Scientist: The starting design is a nanobody with this sequence: EVQLQASGGGLVQPGGSLRLSCAASGITSRIIELSWYRQAPGKQREVVATILSDGVPLYQDSVEGRFTISRDMAKNTVYLQMNSLKPEDTAVYFCNALVVGGFYSNYWGQGTQVTVSS

Its target is a GIY-YIG domain-containing protein from an Alphaproteobacteria bacterium: MQEHVYWVYILFDTRAGETYIGVTNDLKRRVFEHKMELISGFTKDKHIHKLGYYEEYKYIDNAIAREKALKKWKRAWKYRLIESMNPEWKDLASDLDEYIANVSGV

The predicted pose of the binder on its target:
Amino acid sequence: MQEHVYWVYILFDTRAGETYIGVTNDLKRRVFEHKMELISGFTKDKHIHKLGYYEEYKYIDNAIAREKALKKWKRAWKYRLIESMNPEWKDLASDLDEYIANVSGV
Amino acid sequence: EVQLQASGGGLVQPGGSLRLSCAASGITSRIIELSWYRQAPGKQREVVATILSDGVPLYQDSVEGRFTISRDMAKNTVYLQMNSLKPEDTAVYFCNALVVGGFYSNYWGQGTQVTVSS
């Protein structure tokens, strides 16, 4: 595979709760790693592991710039952004395969 | 190629008003988010207002009630109506568009100077 894909994503613990913003080249694996860290008690901070929102980028510099911008957003703004894709605050990790198939299939 | 052209800046007295416009050209993808940022001398660029794809506007606390973001989707143009301007609003103002067509992409306009002084 020569083409690279990058993801900006937002994790959450509860509706209107704590959030975590990251960049990765493998969203499914990264979300799985966050969930494994929670289960093992590996991270002691937020226990933030549900996938609330994501954006797919072709170029890493654009993904990094977006991540930095979102980290400066107010909490309420991040909640509205999540709701624009995920109004019911579901854990989108269970839908990743379906979402990817729909985007690439059409 | 997507290009953003911001205009409408100028010199005004405190209490005055300005209307910024940002016209996007070359848009072939769906617009997700349109935003205004500003950068004062010696400060980091900060978001001022954002309008999301569902039309909901979001404002920085320091401008809420004074500034109004709006959009004309037929013209791919975002506006910032700035009322009750204060010297603290002096900055270069930039527009930004987030679009998606398979991949997400951000585009920045050139800045337009807003100066509020007595």
């Amino acid at each position: 595979m020569q083409e690279h894909v990058y993801w900006v994503y937002i994790l959450f613990d509860t509706r209107a709760g704590e959030t975590y913003i990251g960049v990765t080249n493998d969203l499914k694996r990264r979300v799985f790693e966050h969930k494994m860290e929670l289960i093992s008690g590996f991270t002691k901070d937020k226990h933030i592991h549900k996938l609330g929102y994501y954006e797919e980028y072709k170029y890493i510099d654009n993904a990094i710039a977006r991540e930095k911008a979102l980290k400066k957003w107010k909490r309420a703004w991040k909640y509205r952004l999540i709701e624009s894709m995920n109004p019911e605050w579901k854990d989108l990790a269970s839908d990743l395969d379906e979402y990817i198939a729909n985007v690439s299939g059409v | 190629e997507v290009q953003l052209q911001a205009s409408g800046g100028g010199l005004v007295q405190p209490g005055g008003s300005l209307r910024l416009s940002c016209a996007a050209s070359g848009i072939t993808s769906r617009i997700i988010e349109l935003s205004w940022y500003r950068q004062a001398p010696g400060k980091q660029r900060e978001v001022v207002a954002t309008i999301l794809s569902d039309g909901v506007p979001l404002y920085q606390d320091s401008v809420e009630g004074r500034f109004t973001i709006s959009r004309d989707m037929a013209k791919n143009t975002v506006y910032l109506q700035m009322n009750s301007l204060k010297p603290e609003d002096t900055a270069v103002y930039f527009c930004n568009a987030l679009v998606v067509g398979g991949f997400y992409s951000n585009y920045w306009g050139q800045g337009t100077q807003v100066t509020v002084s007595s």

How does the binder sit?

Colleague: Every structure and binding change here comes from a computational model, not a measurement. Numbering runs sequentially along each chain, with no antibody scheme.

The binder's CDR3 lies along a target strand, with Phe103 and Tyr104 covering the stretch from target Glu55 to Lys58. In CDR2, Leu52, Val56 and Leu58 meet a helical target surface bearing Trp77, Arg80 and Leu81, and framework Val47 also rests on that tryptophan. Binder Glu33 and Asp61 form salt bridges with target Arg66 and Lys74, respectively.

Scientist: I'm thinking about S105E in CDR3. Is it worth it?

Colleague: Not for binding; no change is expected. Neither serine nor glutamate keeps a lasting contact with the target, so the new charge has no evident partner. The starting design remains the parent, the best so far on which each candidate is built.

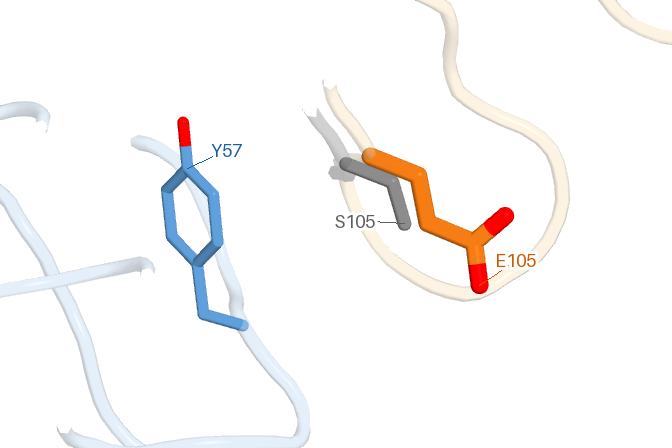
S105E is shown with target Tyr57, with the old side chain gray, the new one orange and the target blue. Each close-up shows one of several predicted models, with close polar atoms joined by dashes; the text counts only contacts that most of the models share.

Scientist: Is T50M in CDR2 harmful or helpful to the complex?

Colleague: Neither; it is predicted to be roughly neutral. Threonine only grazes target Trp77, while methionine lies against both Trp73 and Trp77. The extra contact brings no evident benefit, and threonine stays.

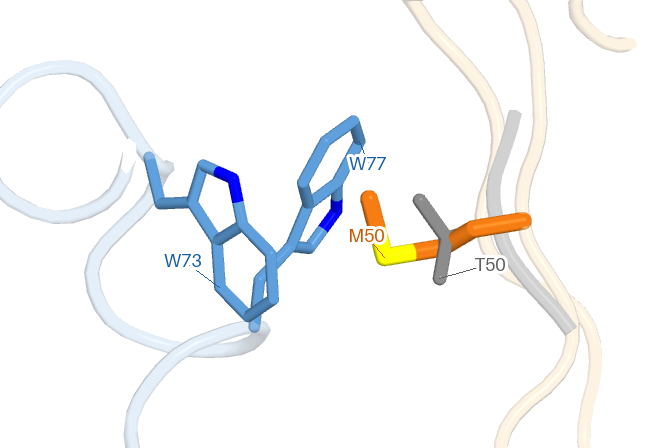
T50M is shown with target Trp73 and Trp77.

Scientist: If G102R were made in CDR3, would binding suffer?

Colleague: No, predicted binding improves. Glycine just brushes target Glu56, whereas arginine forms a salt bridge with it and reaches target Val103. A long, positive side chain seems to suit this acidic spot, even though binder Leu52 loses contact with target Leu81. This candidate becomes the parent.

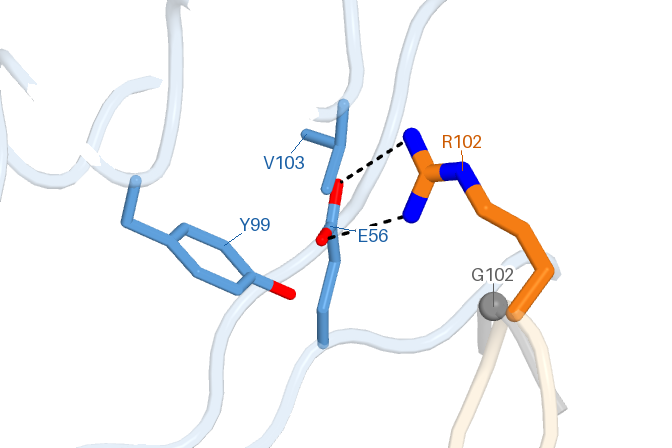
G102R is shown with target Glu56, Tyr99 and Val103.

Scientist: If L58V in CDR2 were the only difference from that parent, would binding remain the same?

Colleague: No, it is predicted to decrease. Both side chains rest on target Trp77, so the contacts don't clearly explain the loss. Perhaps the shorter, beta-branched valine fits the ring less well. Leucine stays.

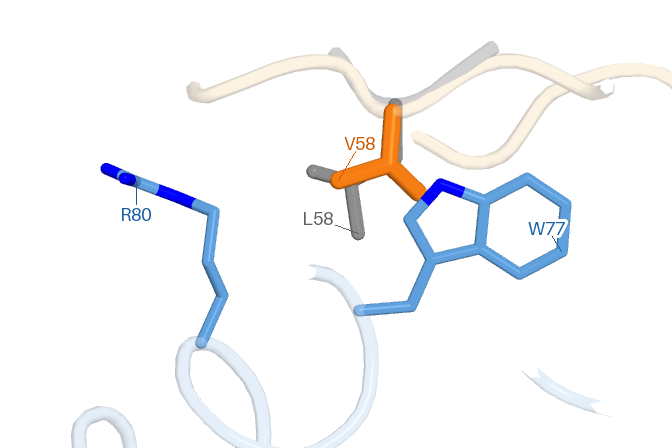
L58V is shown with target Trp77 and Arg80.

Scientist: Is Y104V in CDR3 expected to enhance or reduce affinity?

Colleague: It is expected to reduce it. Valine keeps the backbone-to-backbone hydrogen bond with target Glu56 and still touches Glu55 and Tyr57, but loses tyrosine's packing against Glu56. The broad ring probably covers the strand better, and it is retained.

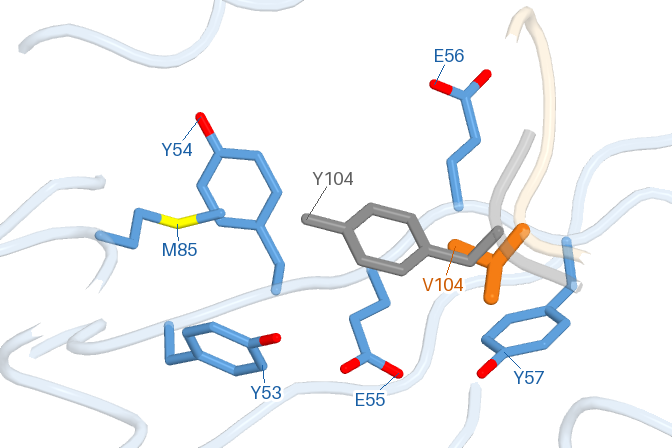
Y104V is shown with the target strand from Tyr53 to Tyr57, plus Met85.

Scientist: I'd welcome your opinion on whether S105H pushes affinity up or down.

Colleague: Neither direction, according to the prediction. In this parent, the CDR3 serine skims target Tyr57. Histidine skims Tyr57 and Asn62, apparently too lightly to matter, so the parent is unchanged.

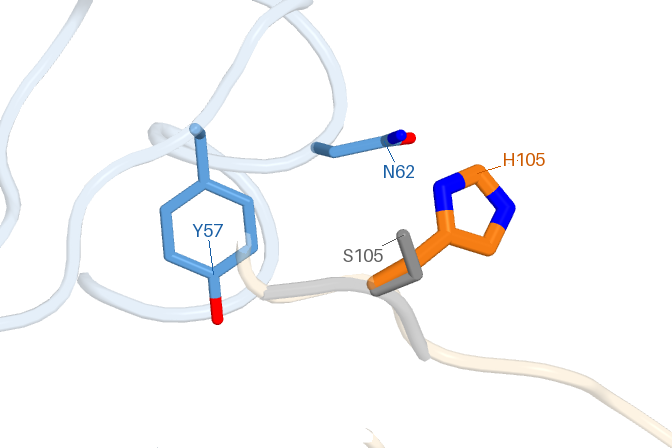
S105H is shown with target Tyr57 and Asn62.

Scientist: Would F103L in CDR3 be worth making?

Colleague: Probably not; binding is predicted to fall sharply. Phenylalanine spans target Val5, Glu56, Tyr57 and Lys58, while leucine loses Val5 and Tyr57. Being hydrophobic seems insufficient without the ring's reach and flat face. Phenylalanine stays.

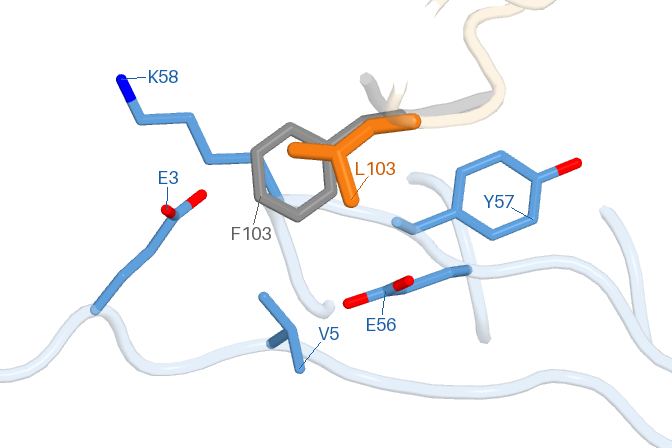
F103L is shown with target Val5, Glu56, Tyr57 and Lys58.

Scientist: Does L98Q, also in CDR3, harm or help the complex?

Colleague: Neither; modelled binding is about the same. Leucine sits loosely by target Glu55, Tyr57 and Arg66. Glutamine hydrogen-bonds to Tyr57 and leans on Arg66, but the cost of taking its amide out of water may cancel the gain. It isn't carried forward.

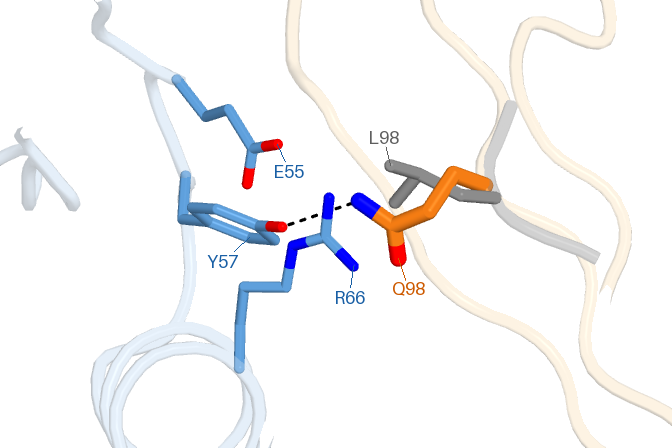
L98Q is shown with target Glu55, Tyr57 and Arg66.

Scientist: Would binding suffer with D54N in CDR2?

Colleague: No, a large improvement is predicted. Aspartate has no stable target contact, whereas asparagine settles against target Ser84, and binder Leu52 regains target Leu81. Removing a negative charge near target Glu83 may let the loop sit closer to the helix. This candidate, carrying G102R and D54N, becomes the parent.

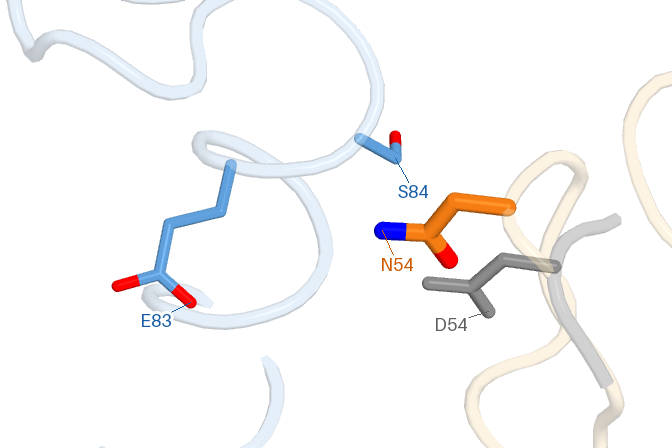
D54N is shown with target Glu83 and Ser84.

Scientist: With Y59L in CDR2 as the only difference from the new parent, would binding remain the same?

Colleague: Yes, it is expected to hold. Either residue makes only glancing contact with target Lys74 and Trp77, which suggests this ring contributes little. The parent keeps its tyrosine.

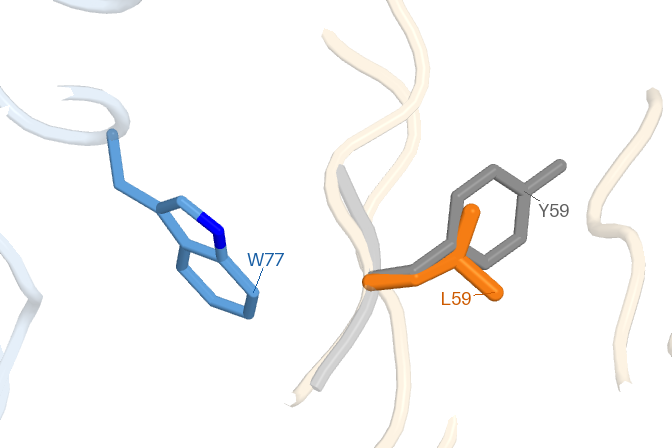
Y59L is shown with target Trp77.

Scientist: Should I expect L58D to be affinity-enhancing or affinity-reducing?

Colleague: Strongly reducing, by the prediction. In this parent, the CDR2 leucine nestles against target Trp73, Trp77 and Arg80. Aspartate gains a salt bridge with Arg80 but loses Trp73. Other contacts shift too: binder Asn54 leaves target Ser84, while binder Glu33, Gln44 and Thr50 pick up target Trp73, Lys72 and Trp77, respectively. A charge on this aromatic patch probably costs more than those contacts repay, and leucine stays.

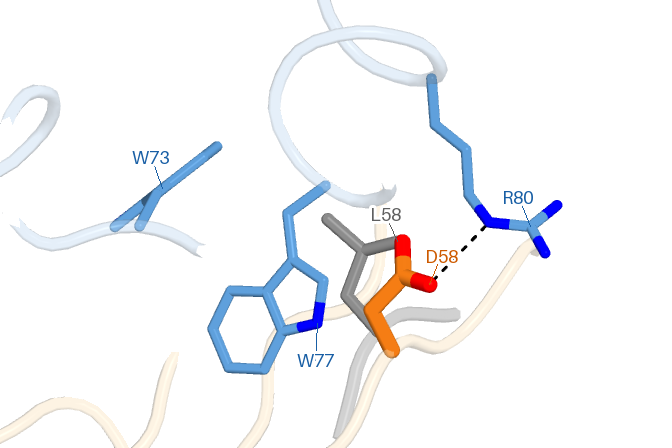
L58D is shown with target Trp73, Trp77 and Arg80.

Scientist: In your opinion, does F103Y move affinity up or down?

Colleague: Neither way, in the model. Tyrosine meets target Val5, Glu56, Tyr57 and Lys58 just as phenylalanine does. Set beside the leucine result, that suggests the aromatic ring matters and the hydroxyl is merely tolerated. The parent stands.

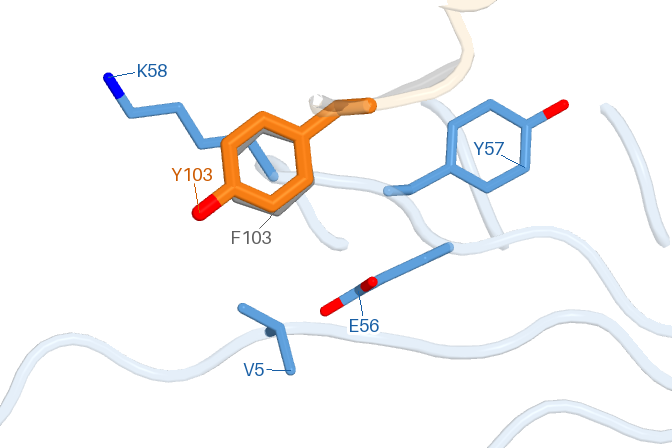
F103Y is shown with target Val5, Glu56, Tyr57 and Lys58.

Scientist: I'm considering L98N. Is that worthwhile?

Colleague: Probably not; predicted binding falls. Like leucine, asparagine only brushes target Glu55, Tyr57 and Arg66, although binder Glu33 gains contact with target Trp73. The contacts leave the loss unexplained. Possibly asparagine brings in a polar amide without the reach to make glutamine's hydrogen bond. Leucine is kept.

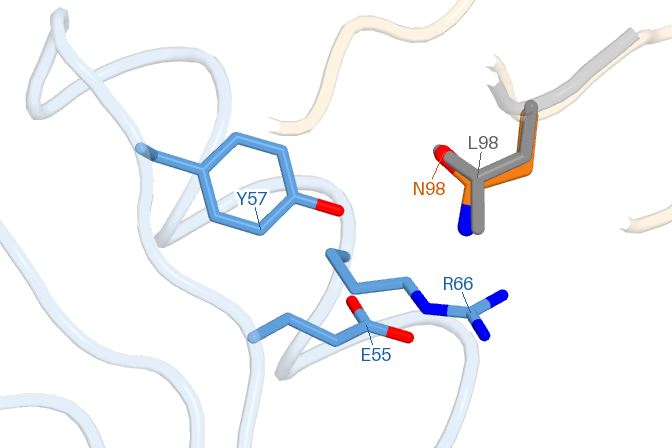
L98N is shown with target Glu55, Tyr57 and Arg66.

Scientist: Is Y104S harmful or helpful?

Colleague: It is predicted to be harmful. Serine preserves the backbone pairing with target Glu56, adds a hydrogen bond to that residue's backbone and still touches Tyr57. However, it gives up tyrosine's packing against target Glu55 and Glu56, which the added bond apparently cannot replace. Tyrosine stays.

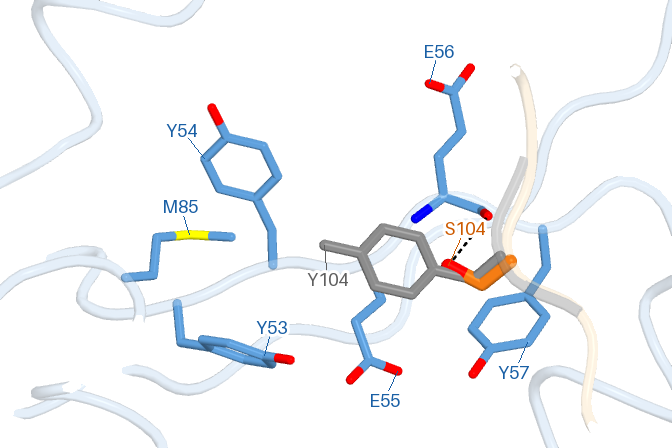
Y104S is shown with target Tyr53 through Tyr57 and Met85.

Scientist: If N106H were made in CDR3, would binding suffer?

Colleague: Yes, predicted binding suffers badly. Asparagine grazes target Tyr57, and histidine grazes both Tyr57 and Arg66, which hardly explains so large a drop. Binder Arg102 also loses contact with target Val103, so the bulkier ring may disturb the loop. The mutation is dropped.

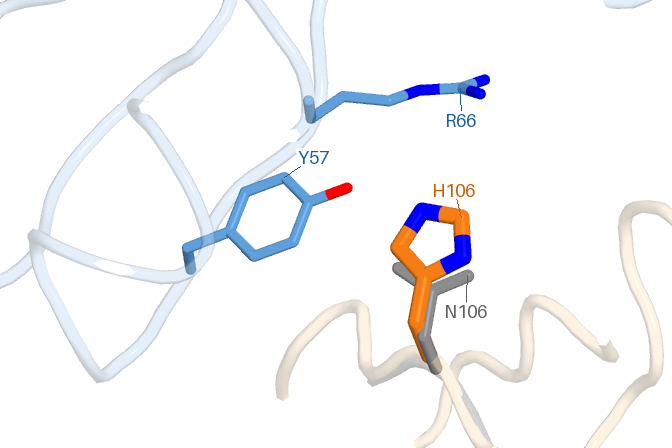
N106H is shown with target Tyr57 and Arg66.

Scientist: If a candidate differed from the parent only by R102A, would binding be the same?

Colleague: No, a steep decrease is predicted. Arginine's salt bridge to target Glu56 and its contact with target Val103 both vanish, and alanine holds on to nothing. Together with the glycine comparison, this suggests the benefit comes from arginine's side chain rather than from simply stiffening the loop. Arginine stays.

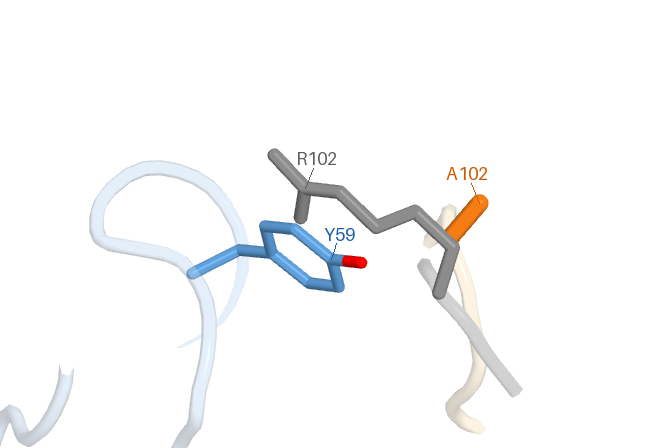
R102A is shown with target Tyr59, with the old binder laid onto the new pose.

Scientist: On the current parent, is Y104V expected to enhance or reduce affinity?

Colleague: It is again expected to reduce it. Valine retains the backbone bond to target Glu56 and the contacts with Glu55 and Tyr57, but lacks tyrosine's packing against Glu56. The preference for tyrosine persists with D54N present, and the parent is unchanged.

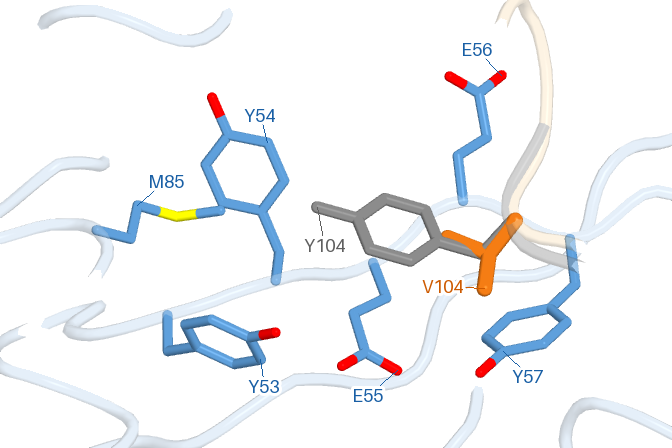
Y104V is shown with target Tyr53 through Tyr57 and Met85.

Scientist: Which design comes out best overall?

Colleague: The one carrying G102R and D54N. It is predicted to bind far better than the start, and its interface is modelled with confidence: EVQLQASGGGLVQPGGSLRLSCAASGITSRIIELSWYRQAPGKQREVVATILSNGVPLYQDSVEGRFTISRDMAKNTVYLQMNSLKPEDTAVYFCNALVVGRFYSNYWGQGTQVTVSS

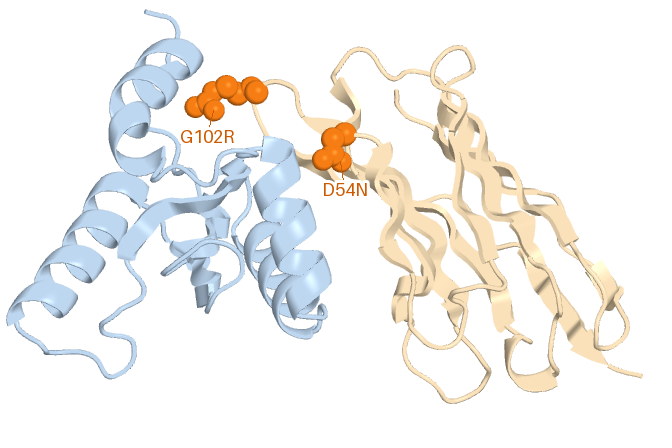
The whole final complex is shown with the target pale blue, the binder pale orange and the G102R and D54N side chains as orange spheres.

Scientist: So what does this target want from a binder?

Colleague: Along the target strand, the predictions favor arginine at binder position 102 to pair with target Glu56, an aromatic ring at 103, either phenylalanine or tyrosine, and tyrosine at 104 for broad packing alongside the backbone hydrogen bond. On the helical surface, they favor leucine at binder position 58 against the target's tryptophans, and neutral asparagine over aspartate at 54, beside target Ser84. The salt bridges from binder Glu33 and Asp61 and the packing by Val47, Leu52 and Val56 are also present, though no mutation tests them.

The predictions argue against shrinking binder positions 102 to 104, putting valine or aspartate at 58, or introducing asparagine at 98 or histidine at 106. The substitutions tried at 50, 59 and 105 make little difference. They also caution against trading well-fitted packing for an extra hydrogen bond or salt bridge.